The starting design was a helical minibinder that lay against a four-helix bundle protein from the FCB group, mainly through its own third and fourth helices.

Target sequence: MADGRKYRLDEFELYNLARAFRKNIYKLIRQLPSKEHYCLEPQMRRAAVSVTNNIAEGHGRWHHQESIQFCRISRGSVEEILDDINICIDEGYGEQAHHEALKEEGYALIAKINGYIAYLRKCKQGT

Starting binder sequence: QEILDEILEEAEAAGGNPERVRALARALLSGDDAEFDEIAAQASDKGADDDPITLDELAATLRAIVSLREKRGDDAVDQLKEELERQ

A model of the two together, with the target as the first chain:
């Protein structure tokens, strides 16, 4: 269980899924044209880092509601990235098959975050 | 009102907006999922007149509350709640 920081961060399944997603978003970021270096790229980097940072912050918490709040923020960052991928689609940055694969991964990650939030809510109620 | 002032000063020093931090702290400490969801929905609403509240601002505010709890305990967070309710 996540109670009392039993697991190292690198052993946390949700974190590792988020880390893989961040890595894949960074691959898309490298395909952005130079005109986006001061616009979309910094925003995408920030959102991608936020996905993993907030999961990591929630992992280290004894306080279940705080852990839930961090997970909810991470989920929001995944949603921001989904919109960023739509921007890439609209502007023609990268390949459509790549965009679709990333969106599928993002929705799968949201589902995993939702499952973890539900788990934490049960832990909060049991205490 | 000392605890709230400290949080707002730290937010302002980091380039944040104290009025937004006040609102975000109130929402985060309410424990009301509906209130949090409304703020997140406002972040995606393309209102014409204001900068939208961002998830980075929520995260920064949450981290400040967590730091307060870690340094000064639950009583400090309860005091912060009371200070926010006076406004």
């Amino acid at each position: 269980m996540a109670d009392g920081r039993k697991y190292r961060l690198d052993e946390f399944e949700l974190y590792n899924l988020a880390r893989a997603f961040r890595k894949n978003i960074y691959k898309l970021i490298r395909q952005l044209p130079s005109k986006e270096h001061y616009c979309l790229e910094p925003q995408m980097r920030r959102a991608a880092v936020s996905v993993t940072n907030n999961i990591a912050e929630g992992h280290g918490r004894w306080h279940h509601q705080e852990s839930i709040q961090f997970c909810r923020i991470s989920r929001g960052s995944v949603e921001e990235i989904l919109d960023d991928i739509n921007i890439c689609i609209d502007e023609g940055y990268g390949e459509q098959a790549h965009h679709e694969a990333l969106k599928e991964e993002g929705y799968a990650l949201i589902a995993k975050i939702n499952g973890y939030i539900a788990y934490l809510r049960k832990c909060k109620q049991g205490t | 009102q000392e605890i709230l002032d400290e949080i707002l000063e730290e937010a302002e020093a980091a380039g944040g907006n104290p009025e937004r931090v006040r609102a975000l702290a109130r929402a985060l400490l309410s424990g009301d999922d509906a209130e949090f969801d409304e703020i997140a929905a406002q972040a995606s609403d393309k209102g014409a007149d204001d900068d939208p509240i961002t998830l980075d601002e929520l995260a920064a505010t949450l981290r400040a509350i967590v730091s307060l709890r870690e340094k000064r305990g639950d009583d400090a967070v309860d005091q912060l709640k009371e200070e926010l309710e006076r406004q």

On binder helix 3, D33 and D37 formed salt bridges with the target's R72, D33 also reached target R121, and F36 rested against target R72 and I73. Helix 4 laid L55, L58, A59, L62 and V66 along a surface that included the target's G76, I73 and F70. Around them, binder D56, R63, R69 and E70 paired with target R46, E57, E66 and R61, respectively.

All structures here were modelled, and every verdict on binding came from a prediction of interface quality, not a measurement. Each mutant was made by editing the baseline, the best binder up to that point, and was compared with it.

## Mutant 1

D56→S with L62→V was computed to be strongly unfavorable. The model could not place this binder reliably. Serine lacked the charge that D56 had offered the target's R46, and valine was shorter than the leucine that had spanned target Q69, F70 and I73. Either loss could have been responsible, and neither edit was kept.

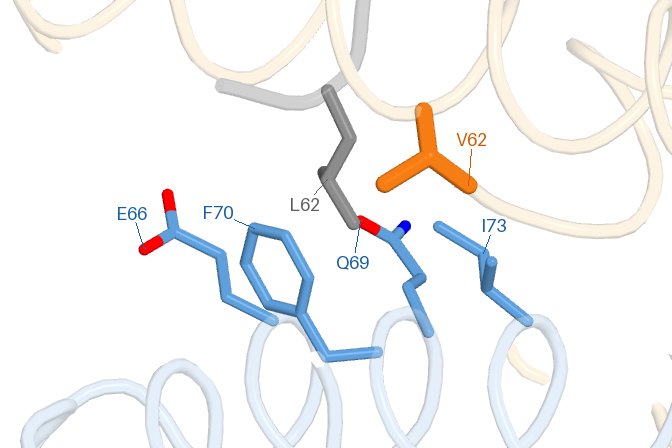
Binder edit L62→V near target Q69, F70 and I73, with the old side chain gray, the new one orange and target residues blue. These views use one predicted model apiece and draw its polar contacts as dashes; the discussion ignores those that don't recur across predictions.

## Mutant 2

Computed binding went down sharply with L55→Q and D56→T, and the baseline stood. No dependable complex emerged. Glutamine put a polar amide where leucine had covered the target's G76 and E80, while threonine could not replace the salt bridge to target R46. The start of binder helix 4 may have needed the nonpolar cover, the charge or both.

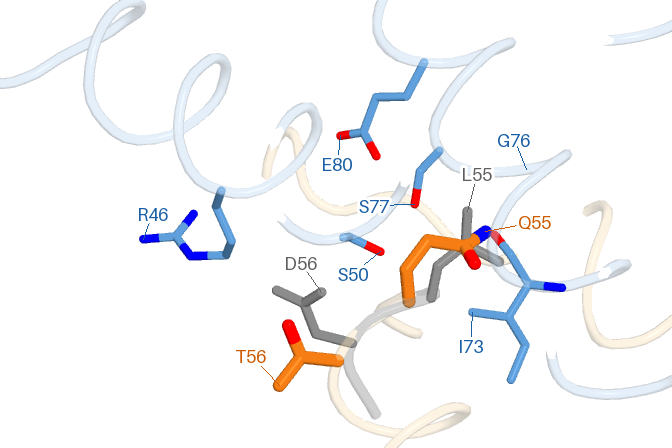
Binder edits L55→Q and D56→T beside target R46, G76 and E80.

## Mutant 3

F36→W, D56→W and L62→E were heavily disfavored by the calculation and were dropped. With the binding mode uncertain, only the old contacts offered clues. One tryptophan added bulk by the target's R72 and I73, and the other removed the partner of target R46. Glutamate brought a charge to target F70 and I73, where shedding its water would probably have been costly.

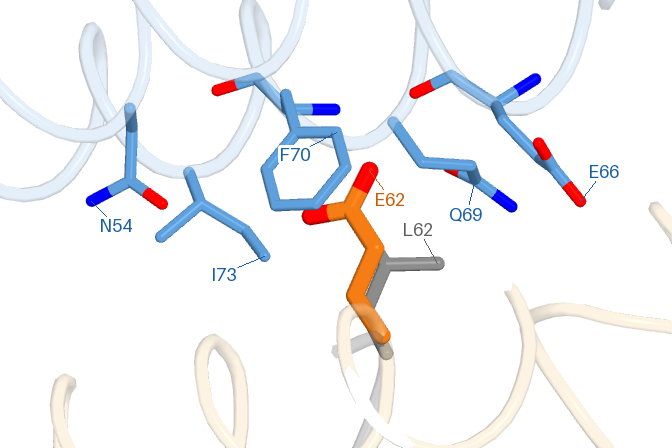
Binder edit L62→E, laid onto the baseline's pose, near target Q69, F70 and I73.

## Mutant 4

With Q1→N, I3→S and F36→S, predicted affinity rose, and all three edits entered the baseline. Binder positions 1 and 3 had no lasting contact with the target before or after. At position 36, serine gave up phenylalanine's contact with target I73, stayed against target R72 and added a hydrogen bond to target Q69.

Elsewhere, binder D37 gained a salt bridge to target R75, binder D33 settled against target R121, and binder K46 met target E80. The smaller side chain may have let helix 3 sit more snugly, although it was not tested alone.

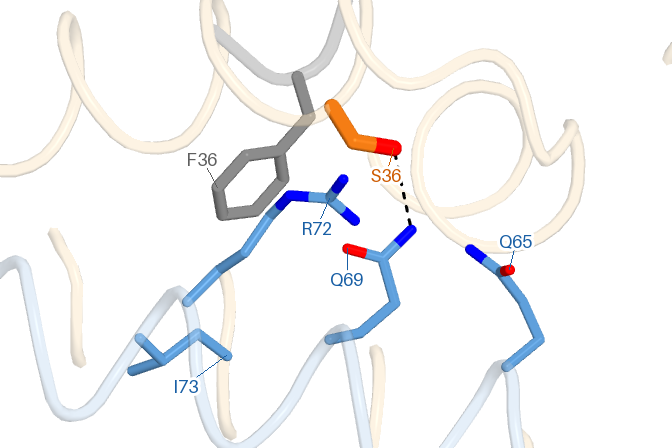
Binder edit F36→S among target Q69, R72 and I73.

## Mutant 5

L58→W and R69→S were expected to reduce affinity greatly, so neither was retained. The prediction did not settle on a clear arrangement. Binder L58 had touched the target's I73, where tryptophan may have been too large. Binder R69 had made a hydrogen bond to target H63 and a salt bridge to target E66, and serine had neither its reach nor its charge.

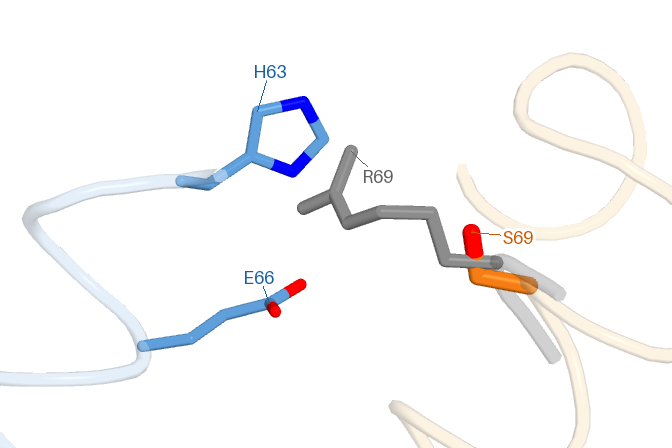
Binder edit R69→S opposite target H63 and E66.

## Mutant 6

The combination of D33→G, D37→N, A59→N and L62→H was computed to be very unfavorable and was discarded. The binder's position became uncertain. The first two edits neutralized the acids facing the target's R72, R75 and R121, and glycine could also have loosened helix 3. The other two placed polar groups by target I73 and F70. Both charge pairing and nonpolar contact were plausibly damaged.

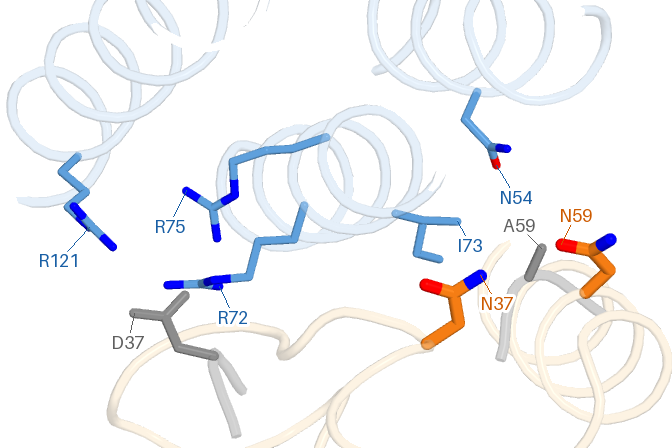
Binder edits D37→N and A59→N, laid onto the baseline's pose, near target R72, I73 and R75.

## Mutant 7

Predicted affinity fell with D33→E, S36→W, K46→Q and R63→K, leaving the baseline unchanged. Binder E33 kept the salt bridges to target R72 and R121. Tryptophan reached target I73 but gave up the hydrogen bond to target Q69, and neighboring binder D37 lost its pairing with target R72 and R75.

Binder Q46 no longer engaged the target, whereas lysine had bridged to target D84. Binder K63 traded the salt bridge with target E57 for a hydrogen bond to target N53. The loss of charge pairs across the interface seemed the likeliest explanation.

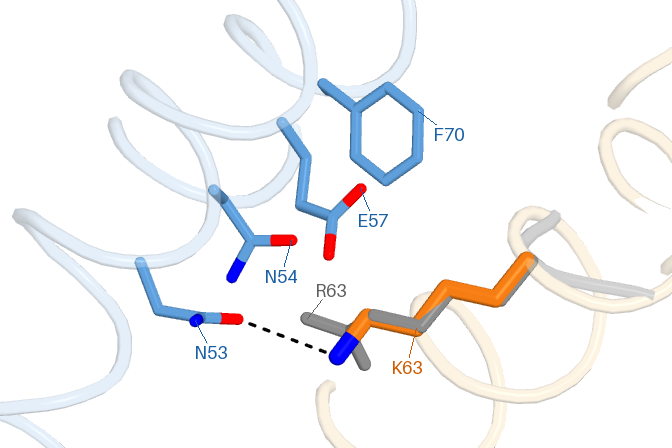
Binder edit R63→K beside target N53, E57 and F70.

## Mutant 8

A40→S, R63→E, I65→W and E70→Q sent computed binding far down, and none was carried forward. No trustworthy placement was found. Binder A40 and I65 had only grazed the target's R72 and E66, respectively. The charge changes were easier to interpret: glutamate at 63 would have faced the like-charged target E57, and glutamine at 70 could not form a salt bridge with target R61.

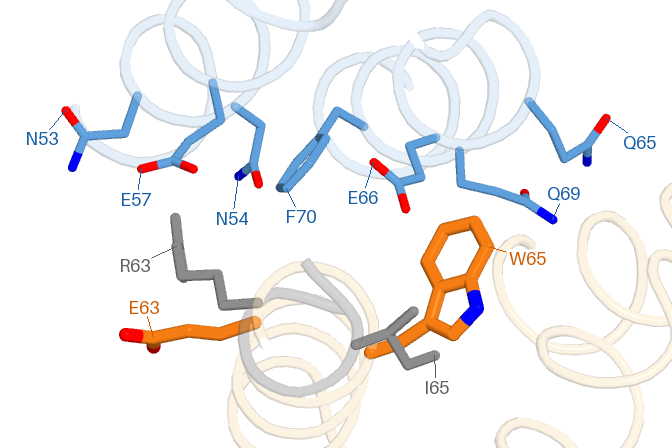
Binder edits R63→E and I65→W, laid onto the baseline's pose, near target E57, E66 and F70.

## Mutant 9

A40→V together with V66→R was favored by the calculation and became the baseline. Where alanine had just brushed the target's R72, valine fitted against both R72 and I73, probably filling spare room. Binder R66 kept contact with target F70 and donated a hydrogen bond to the backbone of target E57, but lost valine's contacts with target R61 and E66. Binder R63 also lost its salt bridge to target E57. The gain could not be assigned to either edit alone.

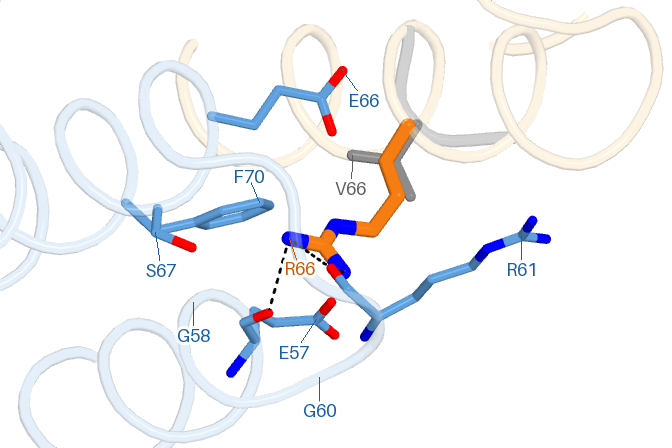
Binder edit V66→R near target E57, R61, E66 and F70.

## Mutant 10

I7→V, N17→Q, L62→Y and R66→V were expected to enhance affinity, and all four passed into the baseline. Binder positions 7 and 17 stayed clear of the target. Tyrosine kept leucine's contacts with target Q69 and F70 and extended to target E66. Its ring and hydroxyl seemed suited to a patch that was partly aromatic and partly polar.

The restored valine lay against target E66 and F70, and binder R63 recovered its salt bridge to target E57. Predicted binding improved even though binder R69 lost its hydrogen bond to target H63 and came near the like-charged target R61.

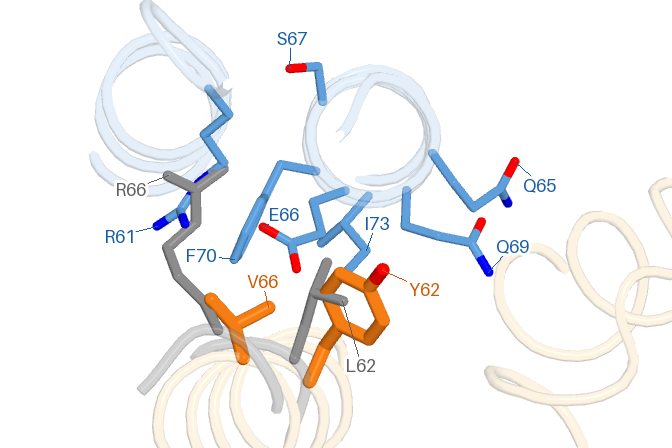
Binder edits R66→V and L62→Y around target E66, Q69 and F70.

## Mutant 11

Predicted affinity dropped steeply with L28→R, A48→G and Y62→L, which were set aside. The complex was too uncertain to read. Binder L28 had hydrogen-bonded to the target's Q69 through its backbone, which arginine could in principle also do, and binder A48 had no regular contact. Removing the tyrosine ring from target E66, Q69 and F70 was the most direct interface change, though the other edits could have affected the fold.

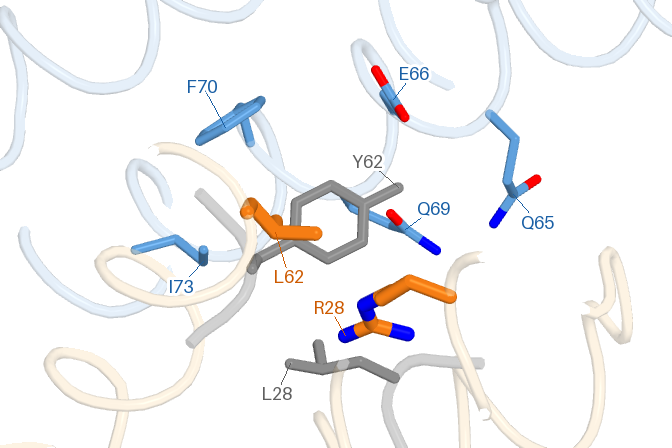
Binder edits Y62→L and L28→R near target E66, Q69 and F70.

## Mutant 12

K46→R, L55→I, A59→L and E70→I were computed to be unfavorable, and the baseline held. Binder R46 preserved the salt bridges to target D83 and D84 and added a hydrogen bond to target Q43. Binder I55 stayed on target G76 but exchanged target S77 for E80, while binder L59 moved from target I73 to N54 and F70.

Binder I70 could not pair with target R61 and hardly reached it, and binder D74 lost its hydrogen bond to target H63. A looser hold on that target loop may have outweighed the new contacts.

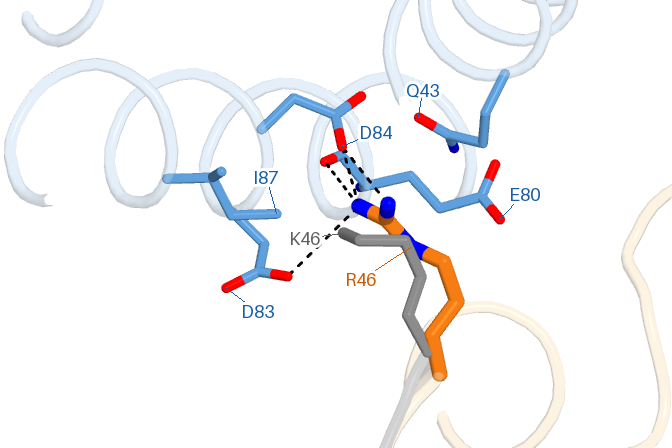
Binder edit K46→R beside target Q43, E80, D83 and D84.

## Mutant 13

L28→R with Y62→L was strongly disfavored by the calculation and was not adopted. Binder R28 kept the backbone hydrogen bond to target Q69 and added side-chain contact with it. Binder L62 still met target Q69 and F70 but no longer reached target E66. Binder V40 also slipped off target I73, and binder K46 lost its hydrogen bond to the backbone of target E80. The extra contact at position 28 apparently did not offset the loss of tyrosine.

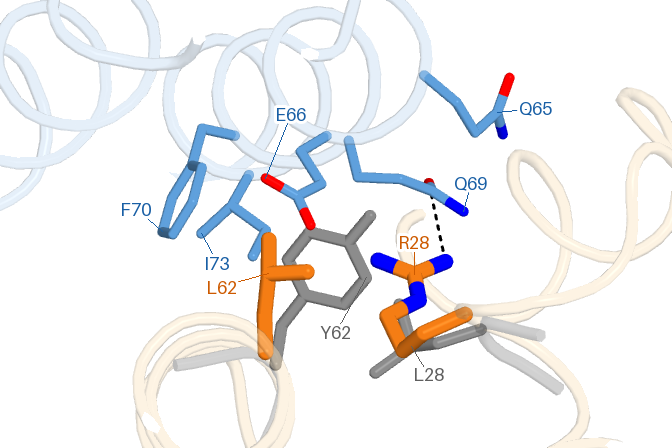
Binder edits Y62→L and L28→R with target Q65, E66, Q69 and F70.

## Mutant 14

V40→A, V66→L and A76→P were expected to reduce affinity by a wide margin and were rejected. The model gave no convincing docking. Alanine withdrew the bulk that had met the target's R72 and I73, and leucine changed the shape presented to target E66 and F70. Binder position 76 lay off the interface, but proline there could have disrupted helix 5.

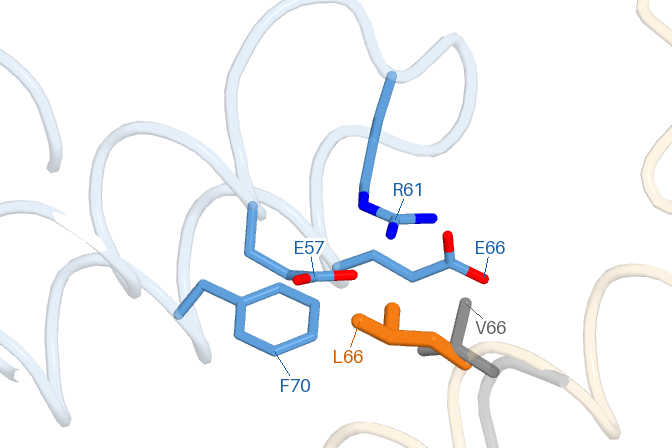
Binder edit V66→L, laid onto the baseline's pose, near target R61, E66 and F70.

## Mutant 15

Under G31→S and Y62→L, computed binding went down markedly, and the baseline was kept. Binder position 31 made no persistent target contact with either residue. Leucine again fell short of target E66, and the hydrogen bonds from binder K46 to target E80 and from binder D74 to target H63 disappeared.

These modest changes did not fully explain so large a drop, and replacing a loop glycine could have strained the binder. Still, Y62→L was common to mutants 11, 13 and 15, which suggested that the tyrosine mattered.

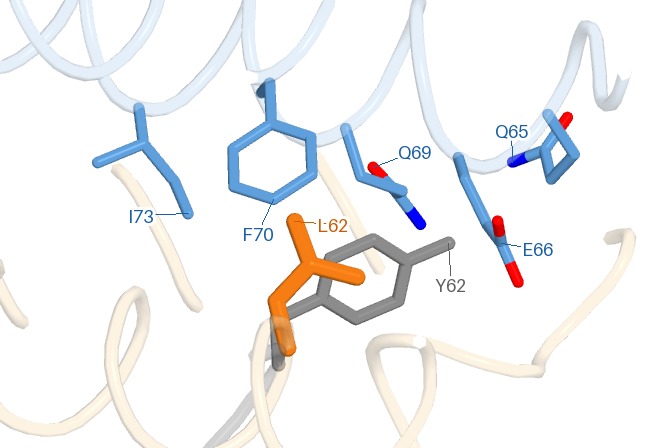
Binder edit Y62→L near target E66, Q69, F70 and I73.

## Mutant 16

V40→I, L58→I, R63→E and E70→T were computed to be highly unfavorable and were not taken up. The binder had no well-defined position. Both isoleucines altered the shape facing the target's I73. As in mutant 8, the edits at 63 and 70 set an acid opposite target E57 and removed the partner of target R61, making those charges reasonable suspects.

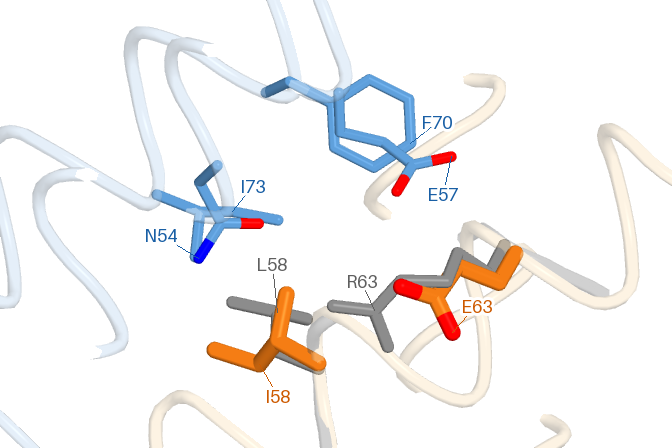
Binder edits R63→E and L58→I, laid onto the baseline's pose, near target E57, F70 and I73.

## The resulting design

Mutant 10 was the best overall, with a confidently modelled interface and far better predicted binding than the start. It carried F36→S, A40→V and L62→Y at the interface, plus Q1→N, I3→S, I7→V and N17→Q away from it. Binder position 66 had returned to valine.

Final binder sequence: NESLDEVLEEAEAAGGQPERVRALARALLSGDDAESDEIVAQASDKGADDDPITLDELAATYRAIVSLREKRGDDAVDQLKEELERQ

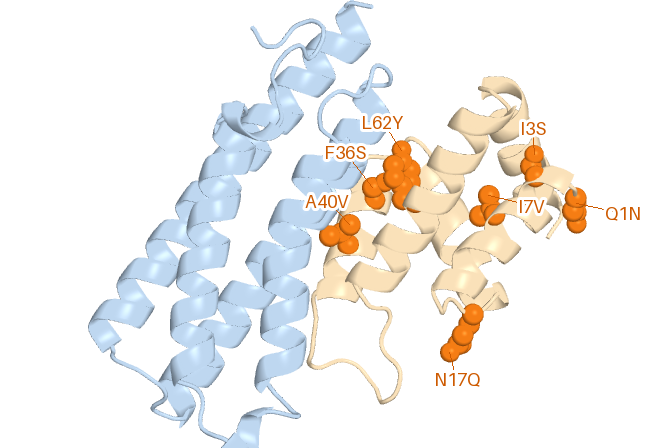
The whole final complex, with the target pale blue, the binder pale orange and side chains that differ from the start as orange spheres.

## What the predictions favored

The predictions favored a closely fitted nonpolar center over the target's F70, I73 and G76, supplied by binder V40, L55, L58, A59 and V66, though arginine was also accepted at 66. Tyrosine was preferred at binder position 62, spanning target E66, Q69 and F70, and a small hydrogen-bonding serine at 36 suited target Q69.

Around that center, they favored complementary charges. Acids at binder 33 and 37 faced the target's R72, R75 and R121, and acids at 56 and 70 faced target R46 and R61. Basic side chains at binder 46, 63 and 69 met target D83 and D84, E57, and E66, respectively.

The calculation disfavored mutants that neutralized or reversed those charges, put tryptophan at binder 36 or 58, replaced the tyrosine with leucine, or introduced proline into a helix. Because edits always came in groups, these preferences were inferences, best supported where the same change recurred with different partners.